A binder for this site on a tetrapyrrole methylase domain-containing protein from Actinomycetes must complement both kinds of charge within a small area. Loops carrying several carboxylates and a phenylalanine lie beside helices bearing arginines, and each charged group gives up favourable interactions with water when it is covered. The target sequence is MLVGAPLGNVADASPRLRDTLTTADIVAAEDTRRLTRLARDLGIHIAGRIVSYFEGNEERRTPDLVDALREGASVALITDGGMPSVSDPGYRLVRAALDAGVPVTAAPAPAP

The starting design is a helical minibinder of 74 residues: MDKKKIEEIERLIREFKRTDEENQYEALRRLFRAIRAILKDKEIADKLADLIYEYYRTGDDGYIEEAFALIRAN

Structure prediction before any mutation:
Amino acid sequence: MLVGAPLGNVADASPRLRDTLTTADIVAAEDTRRLTRLARDLGIHIAGRIVSYFEGNEERRTPDLVDALREGASVALITDGGMPSVSDPGYRLVRAALDAGVPVTAAPAPAP
Amino acid sequence: MDKKKIEEIERLIREFKRTDEENQYEALRRLFRAIRAILKDKEIADKLADLIYEYYRTGDDGYIEEAFALIRAN
């Protein structure tokens, strides 16, 4: 299952974000540096594997993430909630997961 | 790759490195777009992107030195 969530900040961290970060097998984040800082500030432990997923590697990394999803791994897609880009890396992964028949919950940060 | 392009990419990388932490991710995105425009070789650009992102994530200058070596070898 693919679960999408915006990163946000400590004050905006929802119970859903906390659950997603602590339970996912893989956490794919656009800004992994901000992700690890947020997890520290929230006092949570990310048990899964943290991987970068951004416009510089999204094309290469999408097939591997879809393969993991098909094999039953849970993947959290964590986007930079303040990113107004026309092409959002999270959008590519969501489309690929849907095309592969993988369940998707909660959309990634809005694509413009 | 000609020497002028190598120097330009190296200059852009140094500019990214000196960007403050708050703005550095956006500078990283601009750097990747510029590298792709200059290089045209997707495989080299992707290797550079991976190395520079690892520097961004870890702060380890070794990744930047590897990026410079890769640029100069091509």

All structures and binding effects described here come from computation, and none has been measured in the laboratory. The binder initially meets the target through its second and third helices. A script chooses the replacements, and each round is compared with the working design, the best sequence found up to that point. Replacements always refer to binder positions.

In the first round, the Tyr25Leu variant is predicted to lose affinity for the target. Tyr25, on the second helix, hydrogen-bonds to the target's Glu30 and rests against both Glu30 and Asp31. Leucine has neither a hydroxyl nor a flat ring to lay over this loop, although with no reliable bound structure for the variant, the cause remains uncertain. Tyrosine stays.

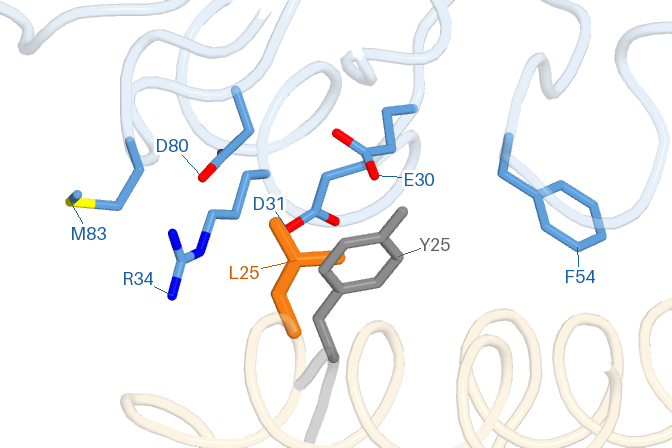
Tyr25Leu near target Glu30, Asp31 and Phe54, with the old side chain gray, the new one orange and target residues blue. Only one of the repeated predictions is pictured each time, with dashes for its possible hydrogen bonds; a bond that most other predictions lack is treated as absent in the text.

Introducing Gln24Thr into the binder lowers its predicted affinity. The neighbouring Gln24 forms a hydrogen bond with the target's Arg33. Threonine is shorter and less favourable in a helix, so it may fail to reach that partner or may disturb the local backbone. Again the complex cannot be modelled with confidence, and the starting sequence remains the working design.

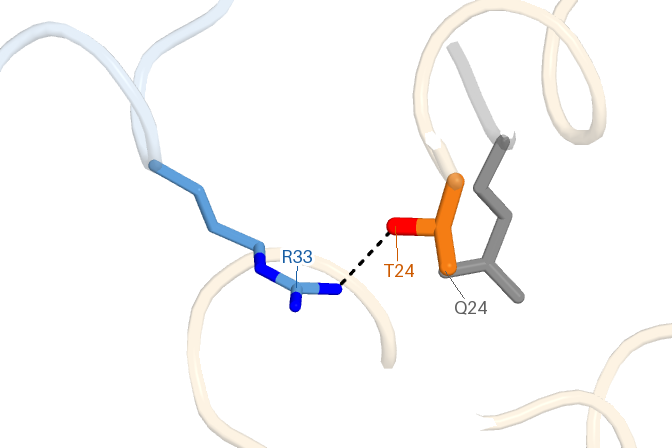
Gln24Thr beside target Arg33.

With Phe32Tyr, the modelled association seems to improve. Phe32, further along the second helix, lies against the target's Phe54, whereas tyrosine settles on the target's Glu55 and Gly56, where its hydroxyl plausibly suits the more polar surroundings. The binder's Leu28 takes up packing on Phe54, and its Glu21 gains a backbone hydrogen bond with target Arg33. A few contacts disappear, among them an unfavourable approach of binder Lys42 to target Arg60. The benefit may arise from this wider adjustment, and Tyr32 is carried forward.

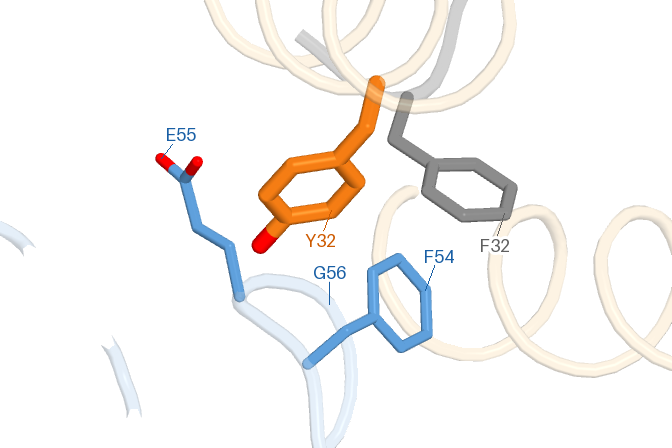
Phe32Tyr with target Phe54, Glu55 and Gly56.

Binding after Asp50Glu is predicted to be stronger. Either acid at this position on the third helix forms a salt bridge with the target's Arg60, but glutamate also packs against the target's Asn57, and the binder's Ala49 comes to rest on target Phe54. The extra methylene probably allows a closer fit while preserving the charge pair. Glu50 joins the working design.

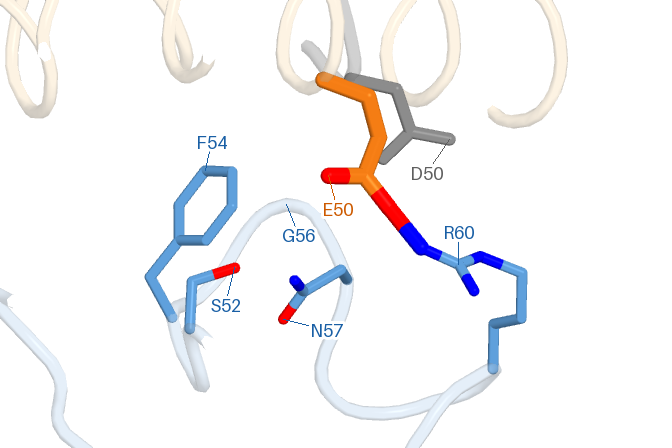
Asp50Glu with target Phe54, Asn57 and Arg60.

The variant combining Glu21Tyr, Tyr25Phe and Arg57Glu is expected to gain affinity. Tyr21 retains the backbone hydrogen bond to target Arg33 and adds packing against Arg33 and Arg37, whose flat guanidinium groups make good partners for aromatic rings. Phe25 gives up the hydrogen bond to target Glu30 but still covers Glu30 and Asp31. On the third helix, Glu57 hydrogen-bonds to target Thr32, which the arginine only grazed. The gain cannot be assigned to any one replacement, and all three are kept.

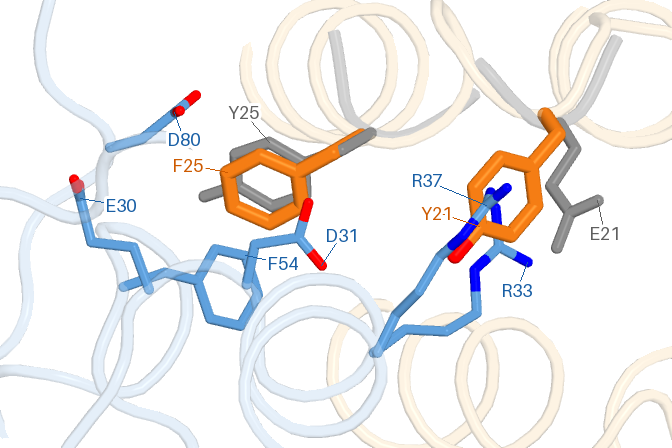
Tyr25Phe and Glu21Tyr with target Glu30, Asp31, Arg33 and Arg37.

Introducing Tyr21Asp, Asp41Asn and Glu50Asp together leaves the computed affinity about where it was. Asp21 exchanges the ring's packing for a salt bridge with target Arg33 and keeps the backbone hydrogen bond. Asp50 pairs with target Arg60, which Glu50 hardly reaches in the current working design, while loop position 41 has no stable contact in either form. The new charge pairs may offset the lost packing, but the variant is not adopted.

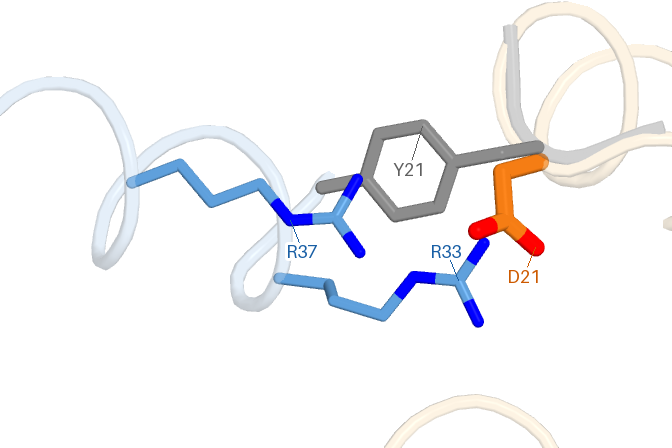
Tyr21Asp beside target Arg33 and Arg37.

With Arg29Lys, the predicted association seems to hold. Arg29, on the second helix, began by pairing with the target's Glu55 and now pairs with its Glu30. Lysine forms the same salt bridge, suggesting that a positive charge on a flexible chain is sufficient here. As there is no gain, arginine remains.

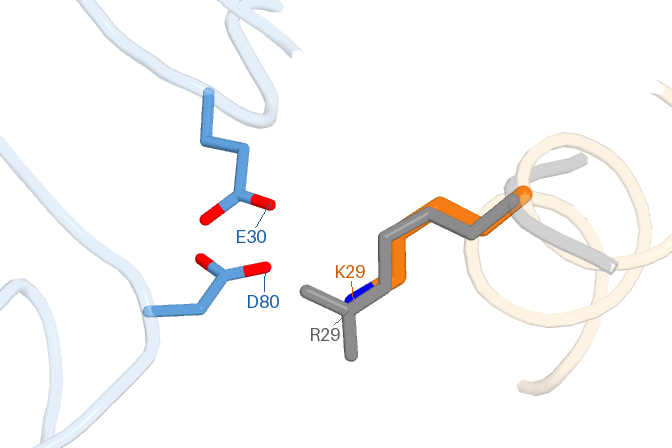
Arg29Lys with target Glu30 and Asp80.

Binding after Tyr21Glu, Glu50Asp and Tyr56Glu is computed to be far weaker, and the variant is set aside. No dependable bound arrangement emerges. In the working design, Tyr56 on the third helix hydrogen-bonds to target Asp31, packs on Asp31 and Arg33, and makes a backbone hydrogen bond with Arg33. Glutamate would remove the ring and bring a negative charge near Asp31. Since Glu21 and Asp50 both occur in the starting design, Tyr56Glu is the likeliest cause, though it is not tested alone.

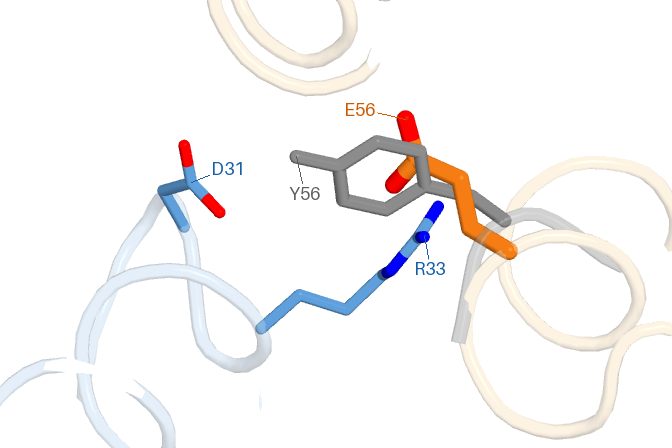
Tyr56Glu beside target Asp31 and Arg33.

The variant carrying Phe25Tyr, Glu50Asp and Tyr56His is predicted to lose affinity. Tyr25 recovers its hydrogen bond to target Glu30 and extends its packing to the target's Phe54 and Asp80, while Asp50 pairs with target Arg60. His56 preserves the hydrogen bonds and the packing on target Arg33, but no longer packs on Asp31. The smaller ring may be responsible, yet the other two replacements reverse earlier accepted changes and could contribute. None is retained.

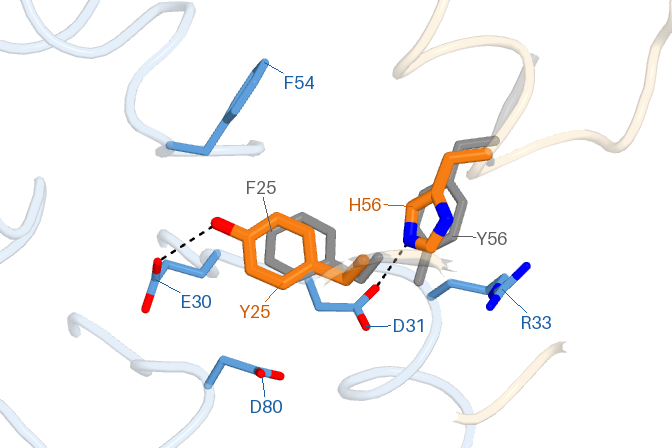
Phe25Tyr and Tyr56His with target Glu30, Asp31, Arg33, Phe54 and Asp80.

Introducing Glu26Ala keeps the predicted affinity roughly level. Neither side chain at this position on the second helix engages the target consistently. The adjacent Phe25 gains packing on target Asp80, but this brings no evident benefit, and the working design keeps its glutamate.

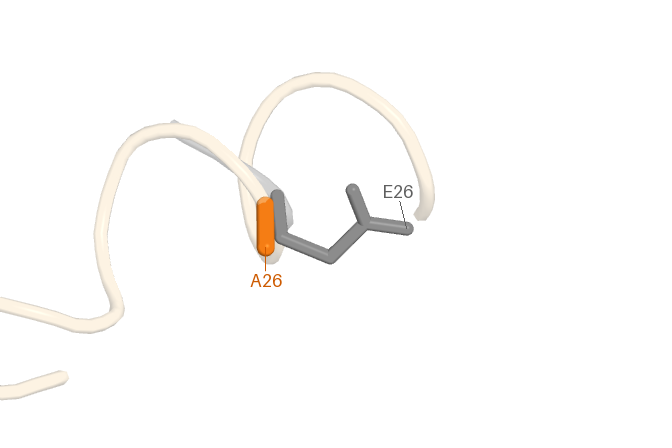
Glu26Ala, with no target residue close enough to be drawn.

With Glu7Ala, the modelled association appears to hold. Position 7 belongs to the first helix and has no lasting contact with the target before or after the change. Its charge seems to matter little to the interface, and the replacement is not taken up.

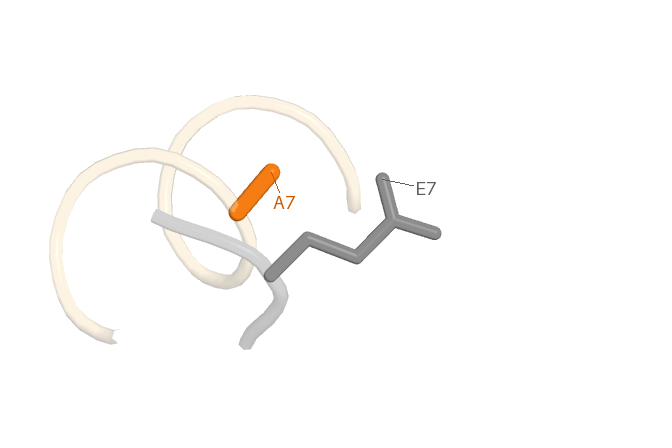
Glu7Ala, with no target residue near enough to show.

Binding after Arg29Phe is predicted to be weaker. The phenyl ring packs against the target's Glu55, but the salt bridge with the target's Glu30 is gone. Taken with the tolerance of lysine, this suggests that position 29 serves by compensating the negative charge of the target's loops, which an uncharged ring cannot do. Arg29 stays.

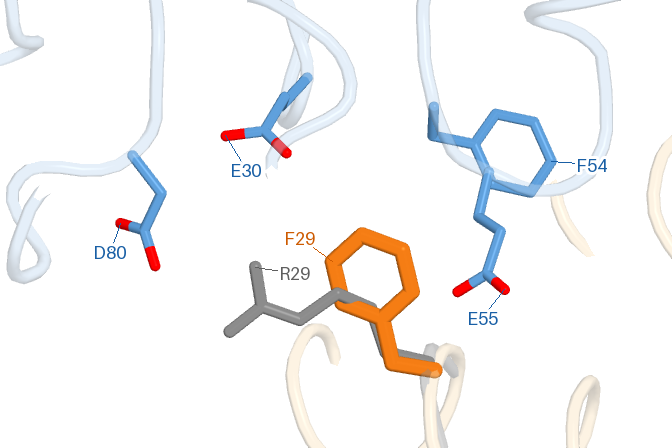
Arg29Phe among target Glu30, Phe54, Glu55 and Asp80.

The Lys47Asp variant is expected to gain affinity. Lys47, on the third helix, has no persistent partner on the target, whereas aspartate forms a salt bridge with Arg60. The binder's Glu43, one turn away, gains a salt bridge and a backbone hydrogen bond with the same arginine, and its Phe25 now packs on target Phe54. Reversing the charge probably makes this acidic stretch of helix a better host for Arg60. Asp47 enters the working design.

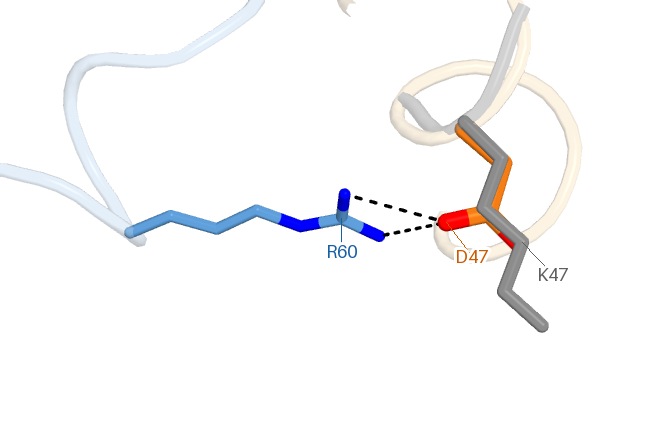
Lys47Asp beside target Arg60.

Introducing Tyr21Asp, Ala37Pro and Lys42Arg lowers the predicted affinity sharply. Asp21 again trades aromatic packing for a salt bridge with target Arg33, Arg42 maintains the lysine's pairing with target Glu59, and binder Phe25 loses its hold on target Phe54. These changes hardly explain so large a loss, since Asp21 was tolerated in an earlier combination. Position 37 has no stable target contact, but proline lacks a backbone amide hydrogen and could distort the second helix. That explanation remains an inference, and all three replacements are discarded.

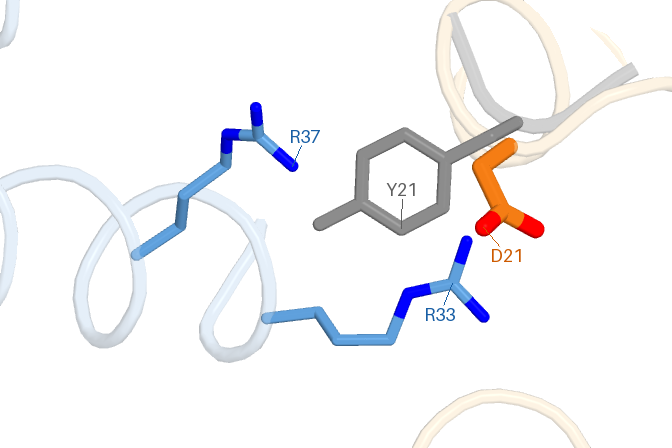
Tyr21Asp with target Arg33 and Arg37.

With Arg18Ala, the computed association seems largely unaffected. Neither arginine nor alanine at this position on the first helix makes steady contact with the target, so shortening the side chain removes no established interaction across the interface. The working design is unchanged.

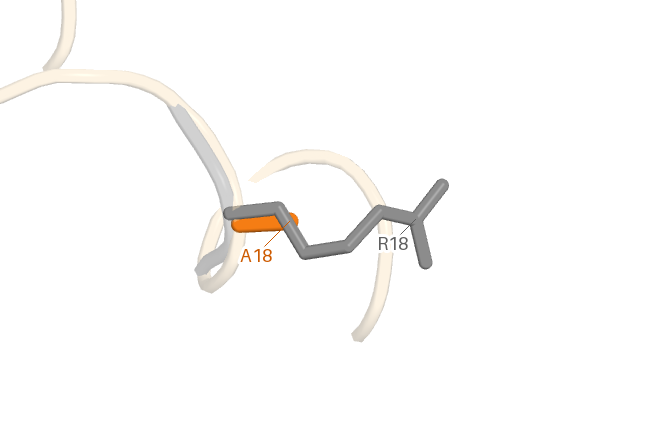
Arg18Ala, with no target residue within drawing range.

Binding after Asp2Glu is predicted to be much the same. This conservative replacement lengthens an acid in the binder's N-terminal loop, and neither version finds a regular partner on the target. Aspartate is retained.

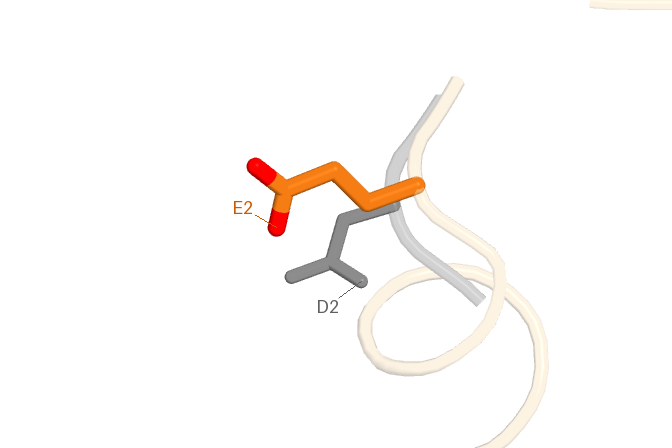
Asp2Glu, with no target residue close enough to appear.

The Arg29Lys variant, now made in the design containing Asp47, is expected to keep about the same affinity. Arg29 here bridges to the target's Glu30 and Asp80, while lysine only brushes its Phe54 and Asp80. The contacts do not explain why losing both salt bridges costs so little, although a nearby positive charge may help without close pairing. Arginine again remains.

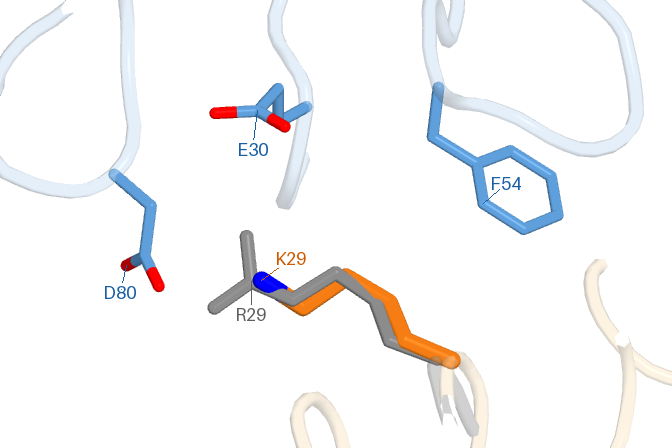
Arg29Lys with target Glu30, Phe54 and Asp80.

Introducing Asp46Gly, Ile52Leu and Glu54Ser into the third helix leaves the predicted affinity essentially unchanged. Glycine removes a negative charge close to target Glu59 and makes only faint contact with the target's Gly56 and Arg60. Binder positions 52 and 54 have no steady contacts either way. Elsewhere, the binder's Tyr53 gains a hydrogen bond to target Thr32, while its Leu28 leaves target Phe54. Small gains and losses may cancel, and the replacements are not kept.

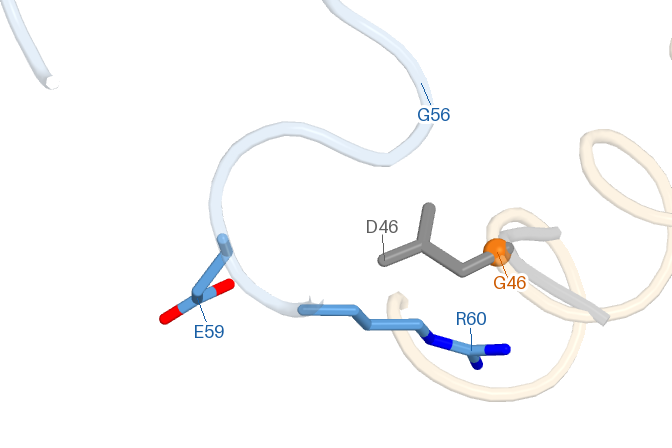
Asp46Gly near target Gly56, Glu59 and Arg60.

The best design overall is therefore the one reached with Lys47Asp, which also carries Glu21Tyr, Tyr25Phe, Phe32Tyr, Asp50Glu and Arg57Glu. Its interface is modelled with confidence, and it is predicted to bind far better than the starting design. Its sequence is MDKKKIEEIERLIREFKRTDYENQFEALRRLYRAIRAILKDKEIADDLAELIYEYYETGDDGYIEEAFALIRAN

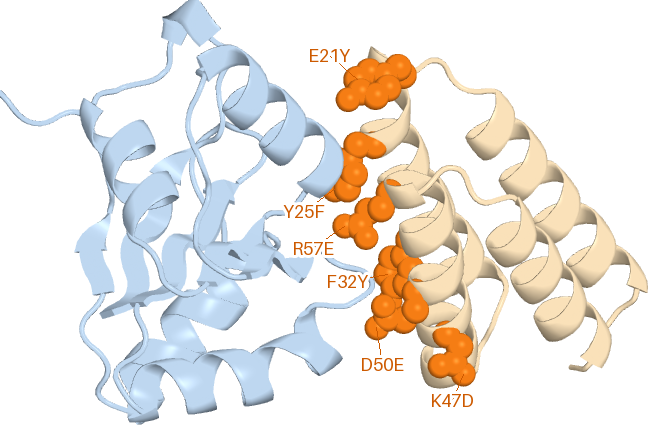
The whole final complex, with the target pale blue, the binder pale orange and the side chains that differ from the start as orange spheres.

For this target, the predictions favor aromatic side chains laid across polar surfaces. Binder position 25 accepts phenylalanine or tyrosine over the target's Glu30 and Asp31, and tyrosine is preferred at position 32, against Glu55 and Gly56. Tyr56 appears important beside target Asp31 and Arg33, although it is only ever replaced in combination. Target Arg33 also meets the binder's Gln24 and Tyr21, the latter apparently exchangeable for aspartate. The binder's Phe25, Leu28 and Tyr53 together cover target Phe54, and its Glu57 supplies a hydrogen bond to target Thr32.

Around these contacts, the predictions favor matched charges: arginine or lysine at binder position 29 facing the acidic loops, and acids at 43, 47 and 50 around target Arg60, with Glu50 also reaching Arg61. The binder's Glu22, Arg33 and Lys42 pair with the target's Arg37, Glu55 and Glu59, respectively. The changes to avoid are leucine at 25, threonine at 24 and phenylalanine at 29, and probably also glutamate or histidine at 56 and proline in the second helix. The replacements tried in the first helix and N-terminal loop offer no predicted advantage.